# A minibinder against a sea cucumber phospholipase A2-like protein

The target was the basic phospholipase A2 vipoxin B chain-like protein from Stichopus japonicus, and the starting design was an 85-residue helical minibinder.

Target sequence: MKSLVILLAMVGFGQSSFNQFVSMIDCTCDRYSLEYLGYGCWCGPGGKRRPLDATDRCCQVHDYCWDALKHSVCGGSNPYFETYDVVKRGCGRRRPTIICGLASNNACKEALCVCDRTAARCLQSNENTFNNRYRYYSNFRC

Starting design: QLTEEEVVAFFKSLGDNTKIVIKILHKALKNGTPLSVEEFRALAKEVVEEDPELAENFTEEKIEKLVEAYEQYGANELLQLIFMA

The two are predicted to dock like this:
């Protein structure tokens, strides 16, 4: 199951920041990254109003993090197409490690790595309150 | 022929309908083997009928546009493109 998501991220499309973020979630979380797509009011495209729970708030903070970078250190580029260097260790174990700060990253790439790492750790720490009723949550209810 | 930019613009225009599209694409991907265009169309219609609240205002015209995009790009690339929207 997790290998399908990794295969999706790696096959035919090359690396993108979306694929790298998905890979971080799969590394840190017990549940698959696909379970977060469309979750609540903030996990996925768009976002509005109050997040439904801690998981949804992780996505809100992540959206704000990316938006801030679009208007600052990543200005003039599309962050979705920016790739960064990152090292992942211990994936699928109790204490996975995501290492940003690699010298090959410029300021924008490094900030994107940190945004994604923060969100992946946030999602991991809130897995115990993940609510299946919030999967594919209607934006009309937000 | 739809460009990736045109597909992203279509997904941006979906607004509150993005969740139904994500659900359709996710189900198509879980099939294991790629669905034919006709199988995908049937799946899309089935998901819309099963979830009328999520599919509110997701018209037949939008279904056919999604099918056109699926025929060209498949579920994997469309999921990445909708995330860009």
């Amino acid at each position: 199951m997790k290998s399908l998501v990794i295969l999706l991220a790696m096959v035919g499309f090359g690396q993108s920041s979306f694929n790298q973020f998905v890979s971080m979630i799969d590394c840190t979380c017990d549940r698959y990254s696909l379970e977060y797509l469309g979750y609540g009011c903030w996990c996925g495209p768009g976002g509005k109003r109050r997040p439904l729970d801690a998981t949804d708030r992780c996505c809100q903070v992540h959206d704000y993090c990316w938006d801030a970078l679009k208007h600052s250190v990543c200005g003039g580029s599309n962050p979705y197409f920016e790739t960064y260097d990152v090292v992942k260790r211990g994936c699928g174990r109790r204490r996975p490690t995501i290492i940003c700060g690699l010298a090959s990253n410029n300021a924008c790439k490094e900030a994107l790595c940190v945004c994604d790492r923060t969100a992946a750790r946030c999602l991991q720490s809130n897995e115990n309150t993940f609510n299946n009723r919030y999967r594919y949550y209607s934006n009309f209810r937000c | 022929q739809l460009t990736e930019e045109e597909v992203v613009a279509f997904f941006k225009s979906l607004g509150d309908n993005t969740k139904i599209v994500i659900k359709i694409l996710h189900k198509a991907l879980k099939n294991g083997t790629p669905l034919s265009v006709e199988e995908f169309r049937a799946l899309a219609k089935e998901v819309v009928e099963e979830d009328p609240e999520l599919a509110e205002n997701f018209t037949e015209e939008k279904i056919e546009k999604l099918v056109e995009a699926y025929e060209q790009y498949g579920a994997n690339e469309l999921l990445q493109l909708i995330f860009m929207a």

The binder sat on the target mainly through helices 2 and 5. On helix 2, K19 hydrogen-bonded to target N139 and to the backbone of target G38, G40 and Y137, while I22, K23 and H26 gathered around target Y136. Helix 5 laid E77, Q80, F83 and M84 against an aromatic patch formed by target F13, F18, Y80 and F81. From the binder's loops, D16 and E53 made salt bridges to target K48 and R141, respectively.

All structures and effects on binding described here were computed, and none has been tested experimentally. Each step changed the baseline, meaning the best design up to that point, and was compared with it.

## The edges of the interface

Step 1 made T18→D/N76→M, and the predicted effect was to improve binding. On helix 2, T18 had only grazed target N139, whereas D18 hydrogen-bonded to it, plausibly because a carboxylate is a good acceptor for an amide. On helix 5, M76 found no stable contact where N76 had brushed target L8 and F13. Binder H26 gained a hydrogen bond to target R135, while D16 lost its salt bridge and E56 left target F140. Neither change could be credited alone, and both were carried forward.

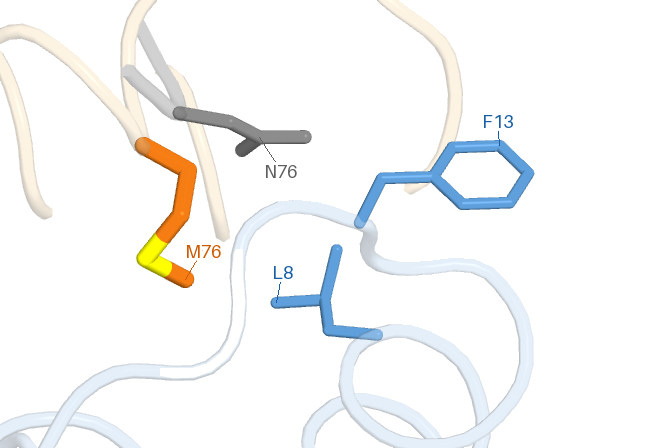
N76→M near target L8 and F13, with the old side chain in gray, the new one in orange and target residues in blue. Each close-up shows one of several predicted models, with close polar atoms joined by dashes; the text follows the consensus of the predictions, so the two can differ.

Following D16→E in step 2, the binder was expected to hold the target about as tightly as the baseline did. The longer glutamate restored the salt bridge to target K48 and still lay against target N139 and F140. The ion pair apparently added little, as is common where water competes for charges. D16 stayed.

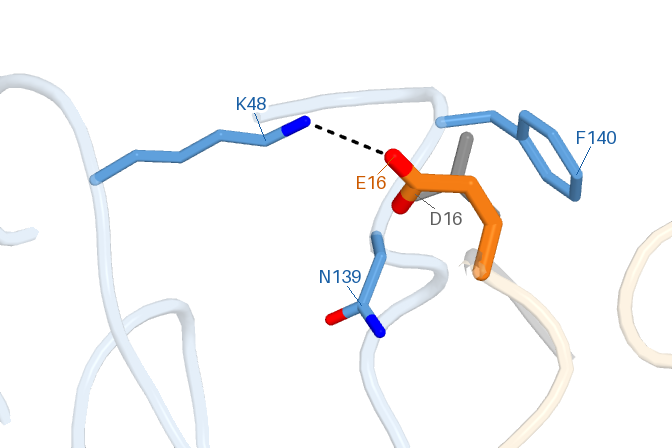
D16→E with target K48, N139 and F140.

With V8→M built into helix 1 in step 3, the target was predicted to find the binder a tighter partner. Neither valine nor methionine made a lasting target contact. The salt bridge from D16 to target K48 returned, but restoring that pair had not helped in step 2, so the contacts left the gain unexplained. M8 joined the baseline.

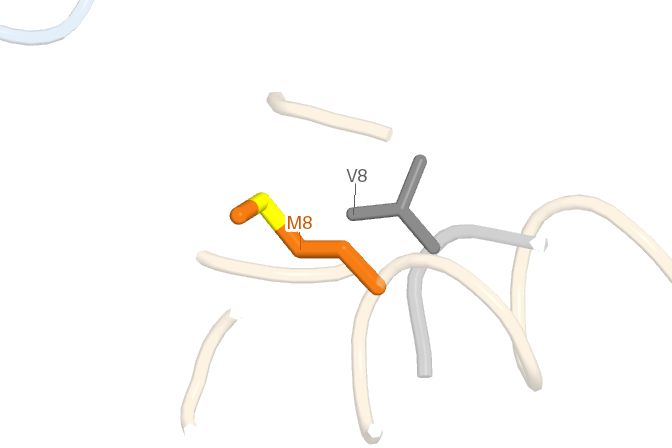
V8→M, with no target residue close enough to be drawn.

Step 4 tried D16→N/I82→L, which did essentially nothing to predicted binding. The neutral N16 gave up target K48 but stayed against N139 and F140, again suggesting that the charge was dispensable. On helix 5, L82 skimmed target P45 as I82 had, while binder I22 lost its packing against that proline. Neither change was kept.

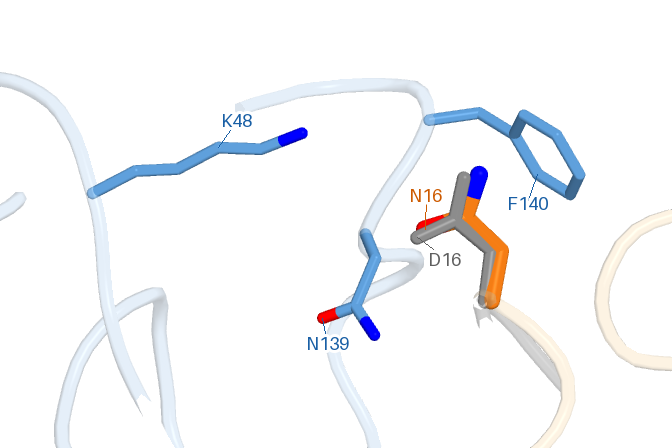
D16→N with target K48, N139 and F140.

## Around target Y136 and F18

After L54→M/E77→A in step 5, the binder was modeled as binding far less tightly. In its loop, L54 had rested on target Y136 and S138, and M54 kept only Y136. On helix 5, A77 packed against target F13, which E77 had hardly reached. A branched leucine may have fitted better than a flexible methionine, but these small shifts did not account for so large a loss. The baseline stood.

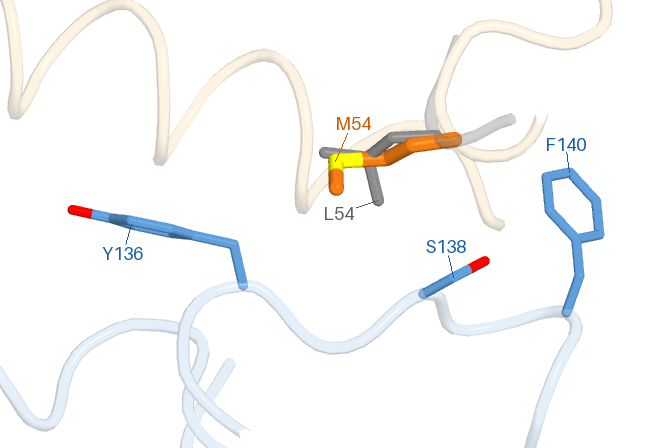
L54→M with target Y136, S138 and F140.

Step 6 introduced I22→W, and the target was predicted to find this a much looser partner. I22 had nestled among target L37, G38, P45 and Y136, and the tryptophan variant could not be placed on the target with confidence. The space there probably suited a compact aliphatic group and was too tight for an indole ring. I22 remained.

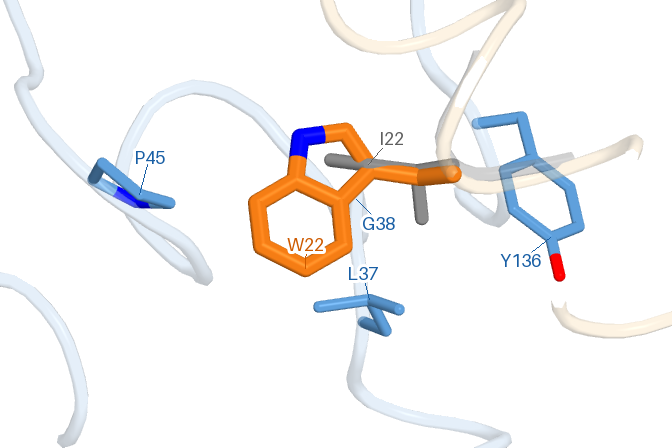
I22→W with target L37, G38, P45 and Y136.

In step 7, the computed effect of P34→F/F83→V was to reduce binding. Binder position 34, in a loop, had no regular target contact with either residue. F83 had spanned target F18, L37, G44 and P45 and made a backbone hydrogen bond to target Y80. V83 packed against target F18, L37 and Y80 but lost G44, P45 and the hydrogen bond. Valine was probably too short, although removing the proline might also have loosened the binder's loop. Both were dropped.

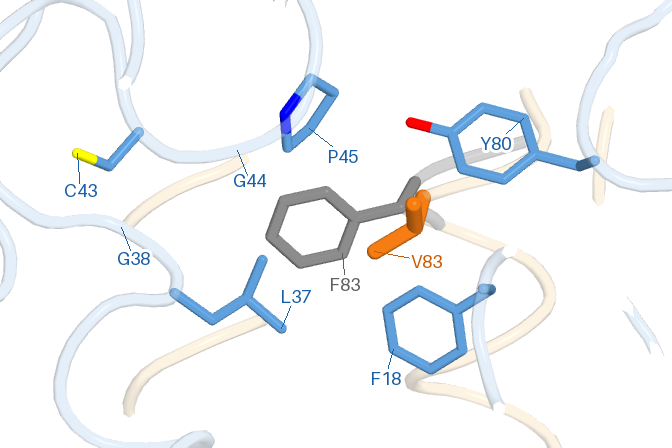
F83→V with surrounding target residues, including F18, L37, G44, P45 and Y80.

Following Q80→F/I82→R in step 8, the binder was expected to bind much more weakly. Q80 had lain against target F18 and hydrogen-bonded to target N19, while I82 had sat at the fringe of target P45. The variant gave no reliable bound structure. Phenylalanine could not replace the amide's hydrogen bond, and arginine brought extra charge toward a basic protein, so either might have been responsible. The baseline was unchanged.

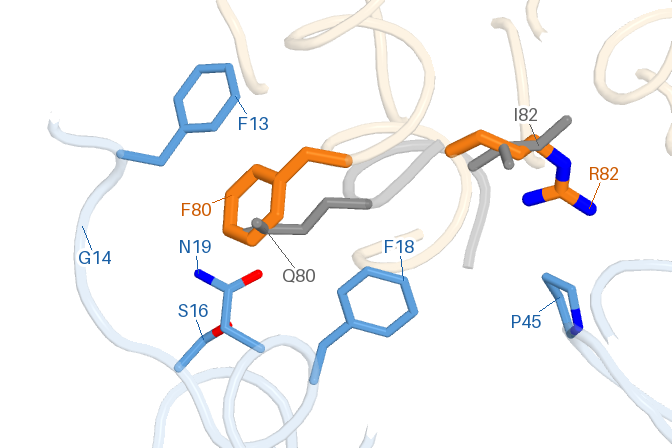
Q80→F/I82→R with nearby target residues, including F13, F18, N19 and P45.

With L29→M/F83→M in step 9, the binder became a far looser partner in the prediction. On helix 2, M29 settled against target L34, which L29 had only brushed. M83 kept most of the phenylalanine's contacts but lost target L37, and the salt bridges from binder D16 and E53 also disappeared. As in step 7, a broad, rigid ring seemed hard to replace, though its role was not isolated. The pair was discarded.

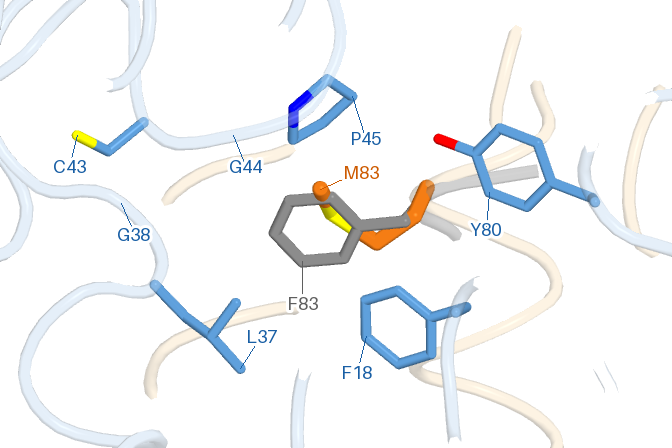
F83→M with surrounding target residues, including F18, L37, G44, P45 and Y80.

## Helix 2 and the end of helix 5

Step 10 combined K19→T/F83→N, and the modeled effect was to reduce binding sharply. No dependable binding arrangement emerged. Threonine was presumably too short to reach the backbone of target G38, G40 and Y137 as K19 had, and asparagine put a small polar group where F83 had covered a largely nonpolar surface. Either could have sufficed, and neither was kept.

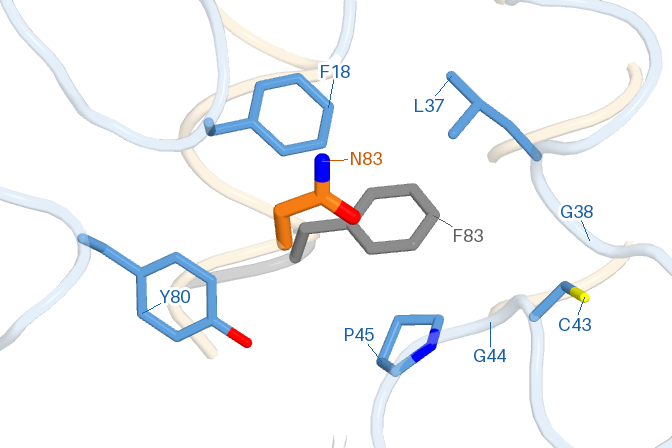
F83→N laid onto the earlier design's pose, with target residues including F18, L37, G44, P45 and Y80.

After D18→L/M84→W in step 11, the binder was predicted to hold the target far less tightly. L18 still lay against target P45 but could not make the hydrogen bond to target N139. W84 kept target Y80 and lost F81. Beside it, binder F83 left target L37, G44 and P45 and met target W66, while binder I82 closed on P45. This suggested that the bulky tryptophan had displaced the helix end, on top of the lost polar contact. The baseline was retained.

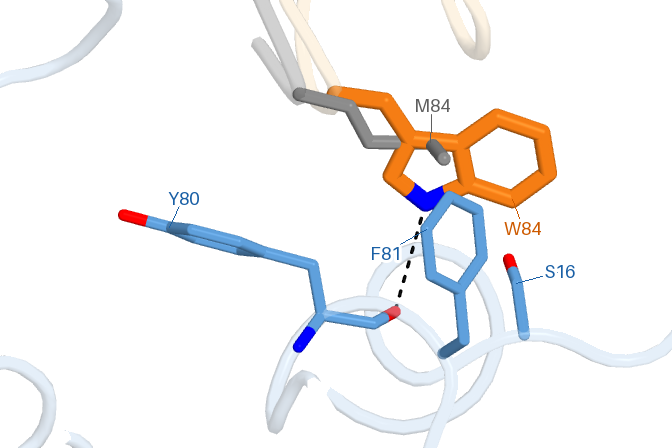
M84→W with target S16, Y80 and F81.

With K23→Y/M84→W in step 12, the target was expected to find the binder a much looser partner. K23 had lain along target Y136, and M84 against target Y80 and F81, but the variant's position on the target was uncertain. A second large loss involving W84 pointed toward crowding there, without clearing the tyrosine. Both changes were set aside.

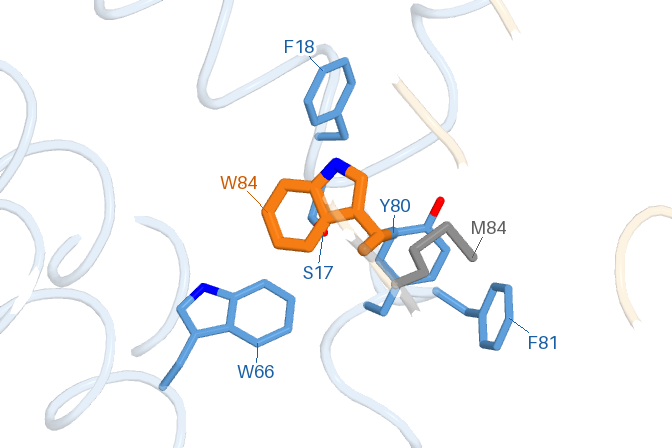
M84→W with target S17, F18, W66, Y80 and F81.

Step 13 tested I82→L alone, and it did essentially nothing to computed binding. L82 packed more fully against target P45 than I82 had, with no evident benefit. Together with step 4, this suggested that this peripheral position accepted either isomer. I82 stayed.

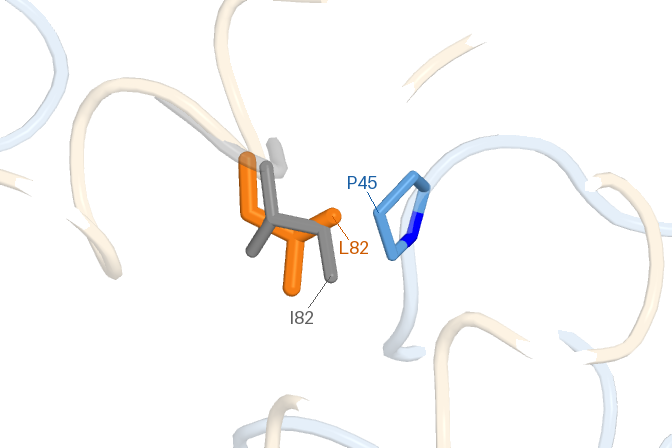
I82→L beside target P45.

Following K23→Q/E77→Y in step 14, the binder was predicted to bind far more weakly. Q23 still lay on target Y136, while Y77 made no persistent contact where E77 had grazed target F13. The contacts did not explain the size of the drop. Step 5 had also removed E77 and fared badly, so the glutamate may have mattered, perhaps by offsetting the target's positive charge. Neither change was adopted.

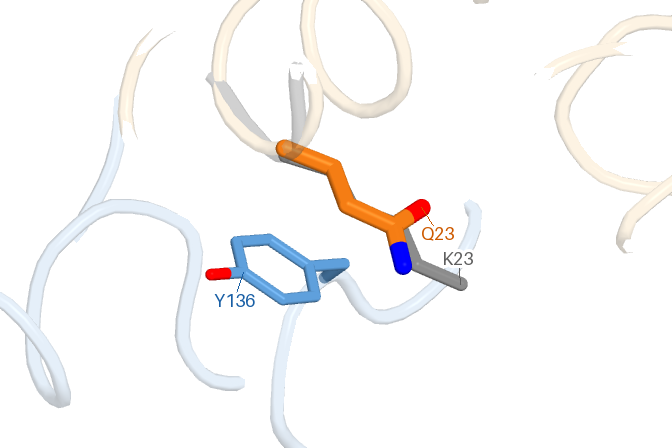
K23→Q beside target Y136.

With L29→I/M84→A in step 15, the target was predicted to find the binder a tighter partner. I29 packed against target L34, which L29 had scarcely reached. A84 kept target Y80 and F81 and added a backbone hydrogen bond to target N78. Binder M8 now met target F81, while F83 lost its backbone hydrogen bond to target Y80. The small alanine may have let the helix end settle closer, though the gain belonged to the pair. Both entered the baseline.

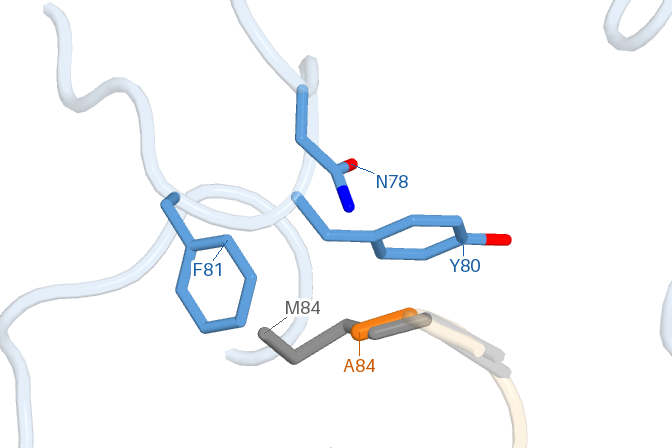
M84→A with target N78, Y80 and F81.

## Polar contacts and their neighbors

Step 16 made K19→E/Q80→Y, and its predicted effect was to reduce binding greatly. The variant could not be positioned reliably. Glutamate put a negative charge where the lysine had donated hydrogen bonds, presumably to backbone carbonyls that would repel it. Tyrosine replaced an amide that by then hydrogen-bonded to target S16 and N19. Both changes were plausible causes, and the baseline stood.

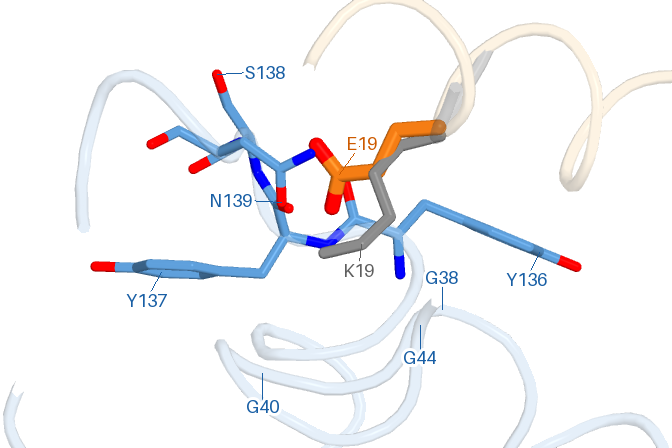
K19→E laid onto the earlier design's pose, with target residues including G38, G40, Y137 and N139.

After Q80→G/A84→M in step 17, the binder was expected to bind much less tightly. G80 lost the hydrogen bonds to target S16 and N19 and only skimmed target F18 and Y80. M84 lay against target N78, Y80 and F81 without the backbone hydrogen bond. Binder M8 left target F81 and F83 left target Y80, while K19 gained packing against target Y136. Since earlier baselines had tolerated M84, the glycine, which also tends to destabilize helices, seemed the likelier main cause. Neither was kept.

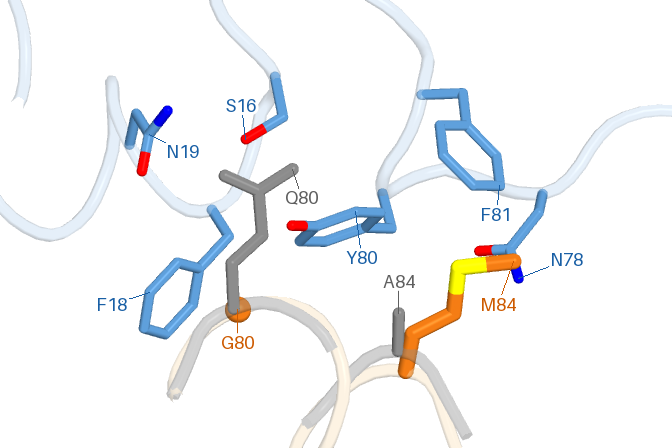
Q80→G/A84→M with target S16, F18, N19, N78, Y80 and F81.

With D18→M/I29→A in step 18, the binder was modeled as a far looser partner. Like the leucine in step 11, M18 kept target P45 but lost the hydrogen bond to target N139. A29 no longer held target L34. Binder I82 gained packing against target P45, but the links from M8 to target F81, Q80 to target S16 and A84 to target N78 all lapsed, suggesting a wider shift. The pair was rejected.

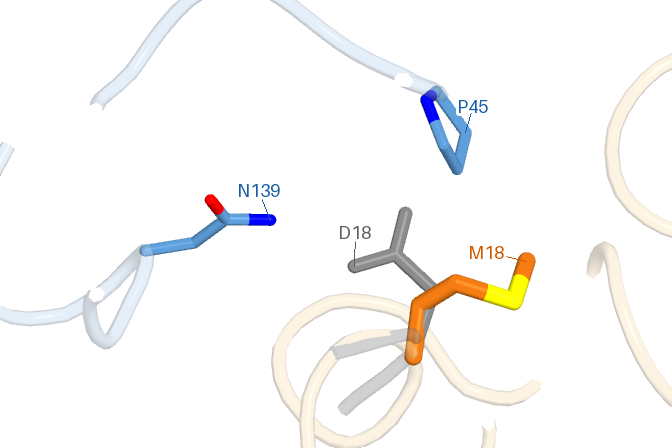
D18→M with target P45 and N139.

## What the target wants from a binder

The best design was the baseline from step 15, carrying V8→M/T18→D/L29→I/N76→M/M84→A. It was predicted to bind far better than the starting design, with a confidently modeled interface in which M76 now packed against target F13 and L79 against target F18 and L37.

Final design: QLTEEEVMAFFKSLGDNDKIVIKILHKAIKNGTPLSVEEFRALAKEVVEEDPELAENFTEEKIEKLVEAYEQYGAMELLQLIFAA

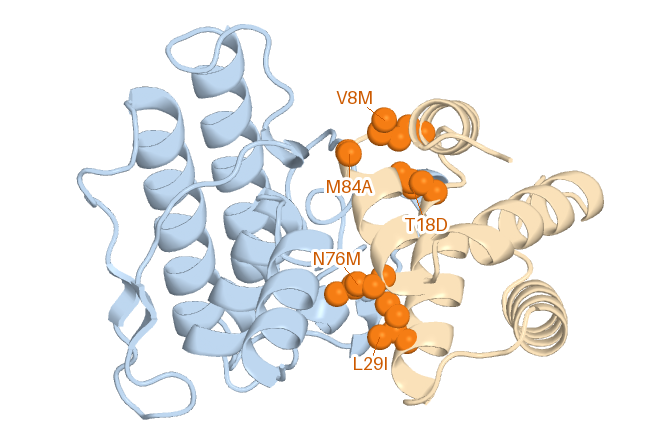
The whole final complex, with the target in pale blue, the binder in pale orange and the side chains that differ from the start as orange spheres.

On helix 2, the predictions favored a long, positive donor, K19, for the target backbone at G38, G40 and Y137, and an acceptor, D18, for target N139. They also favored compact aliphatic side chains: I22 among target L37, P45 and Y136, and I29 against target L34. Binder K23, H26 and L54 completed the cover over target Y136.

On helix 5, they favored the amide of Q80 for target S16 and N19, the aromatic F83 across target F18, L37, G44 and P45, and a small A84 against target Y80 and F81. M8 helped on its own, for unclear reasons, whereas the charge at binder position 16 and the choice of isoleucine or leucine at 82 mattered little.

The clearest thing to avoid was tryptophan at binder position 22. The predictions also disfavored variants with tryptophan at 84, nonpolar residues at 18, or replacements for K19, K23, E77, Q80 or F83, although that evidence came entirely from paired changes.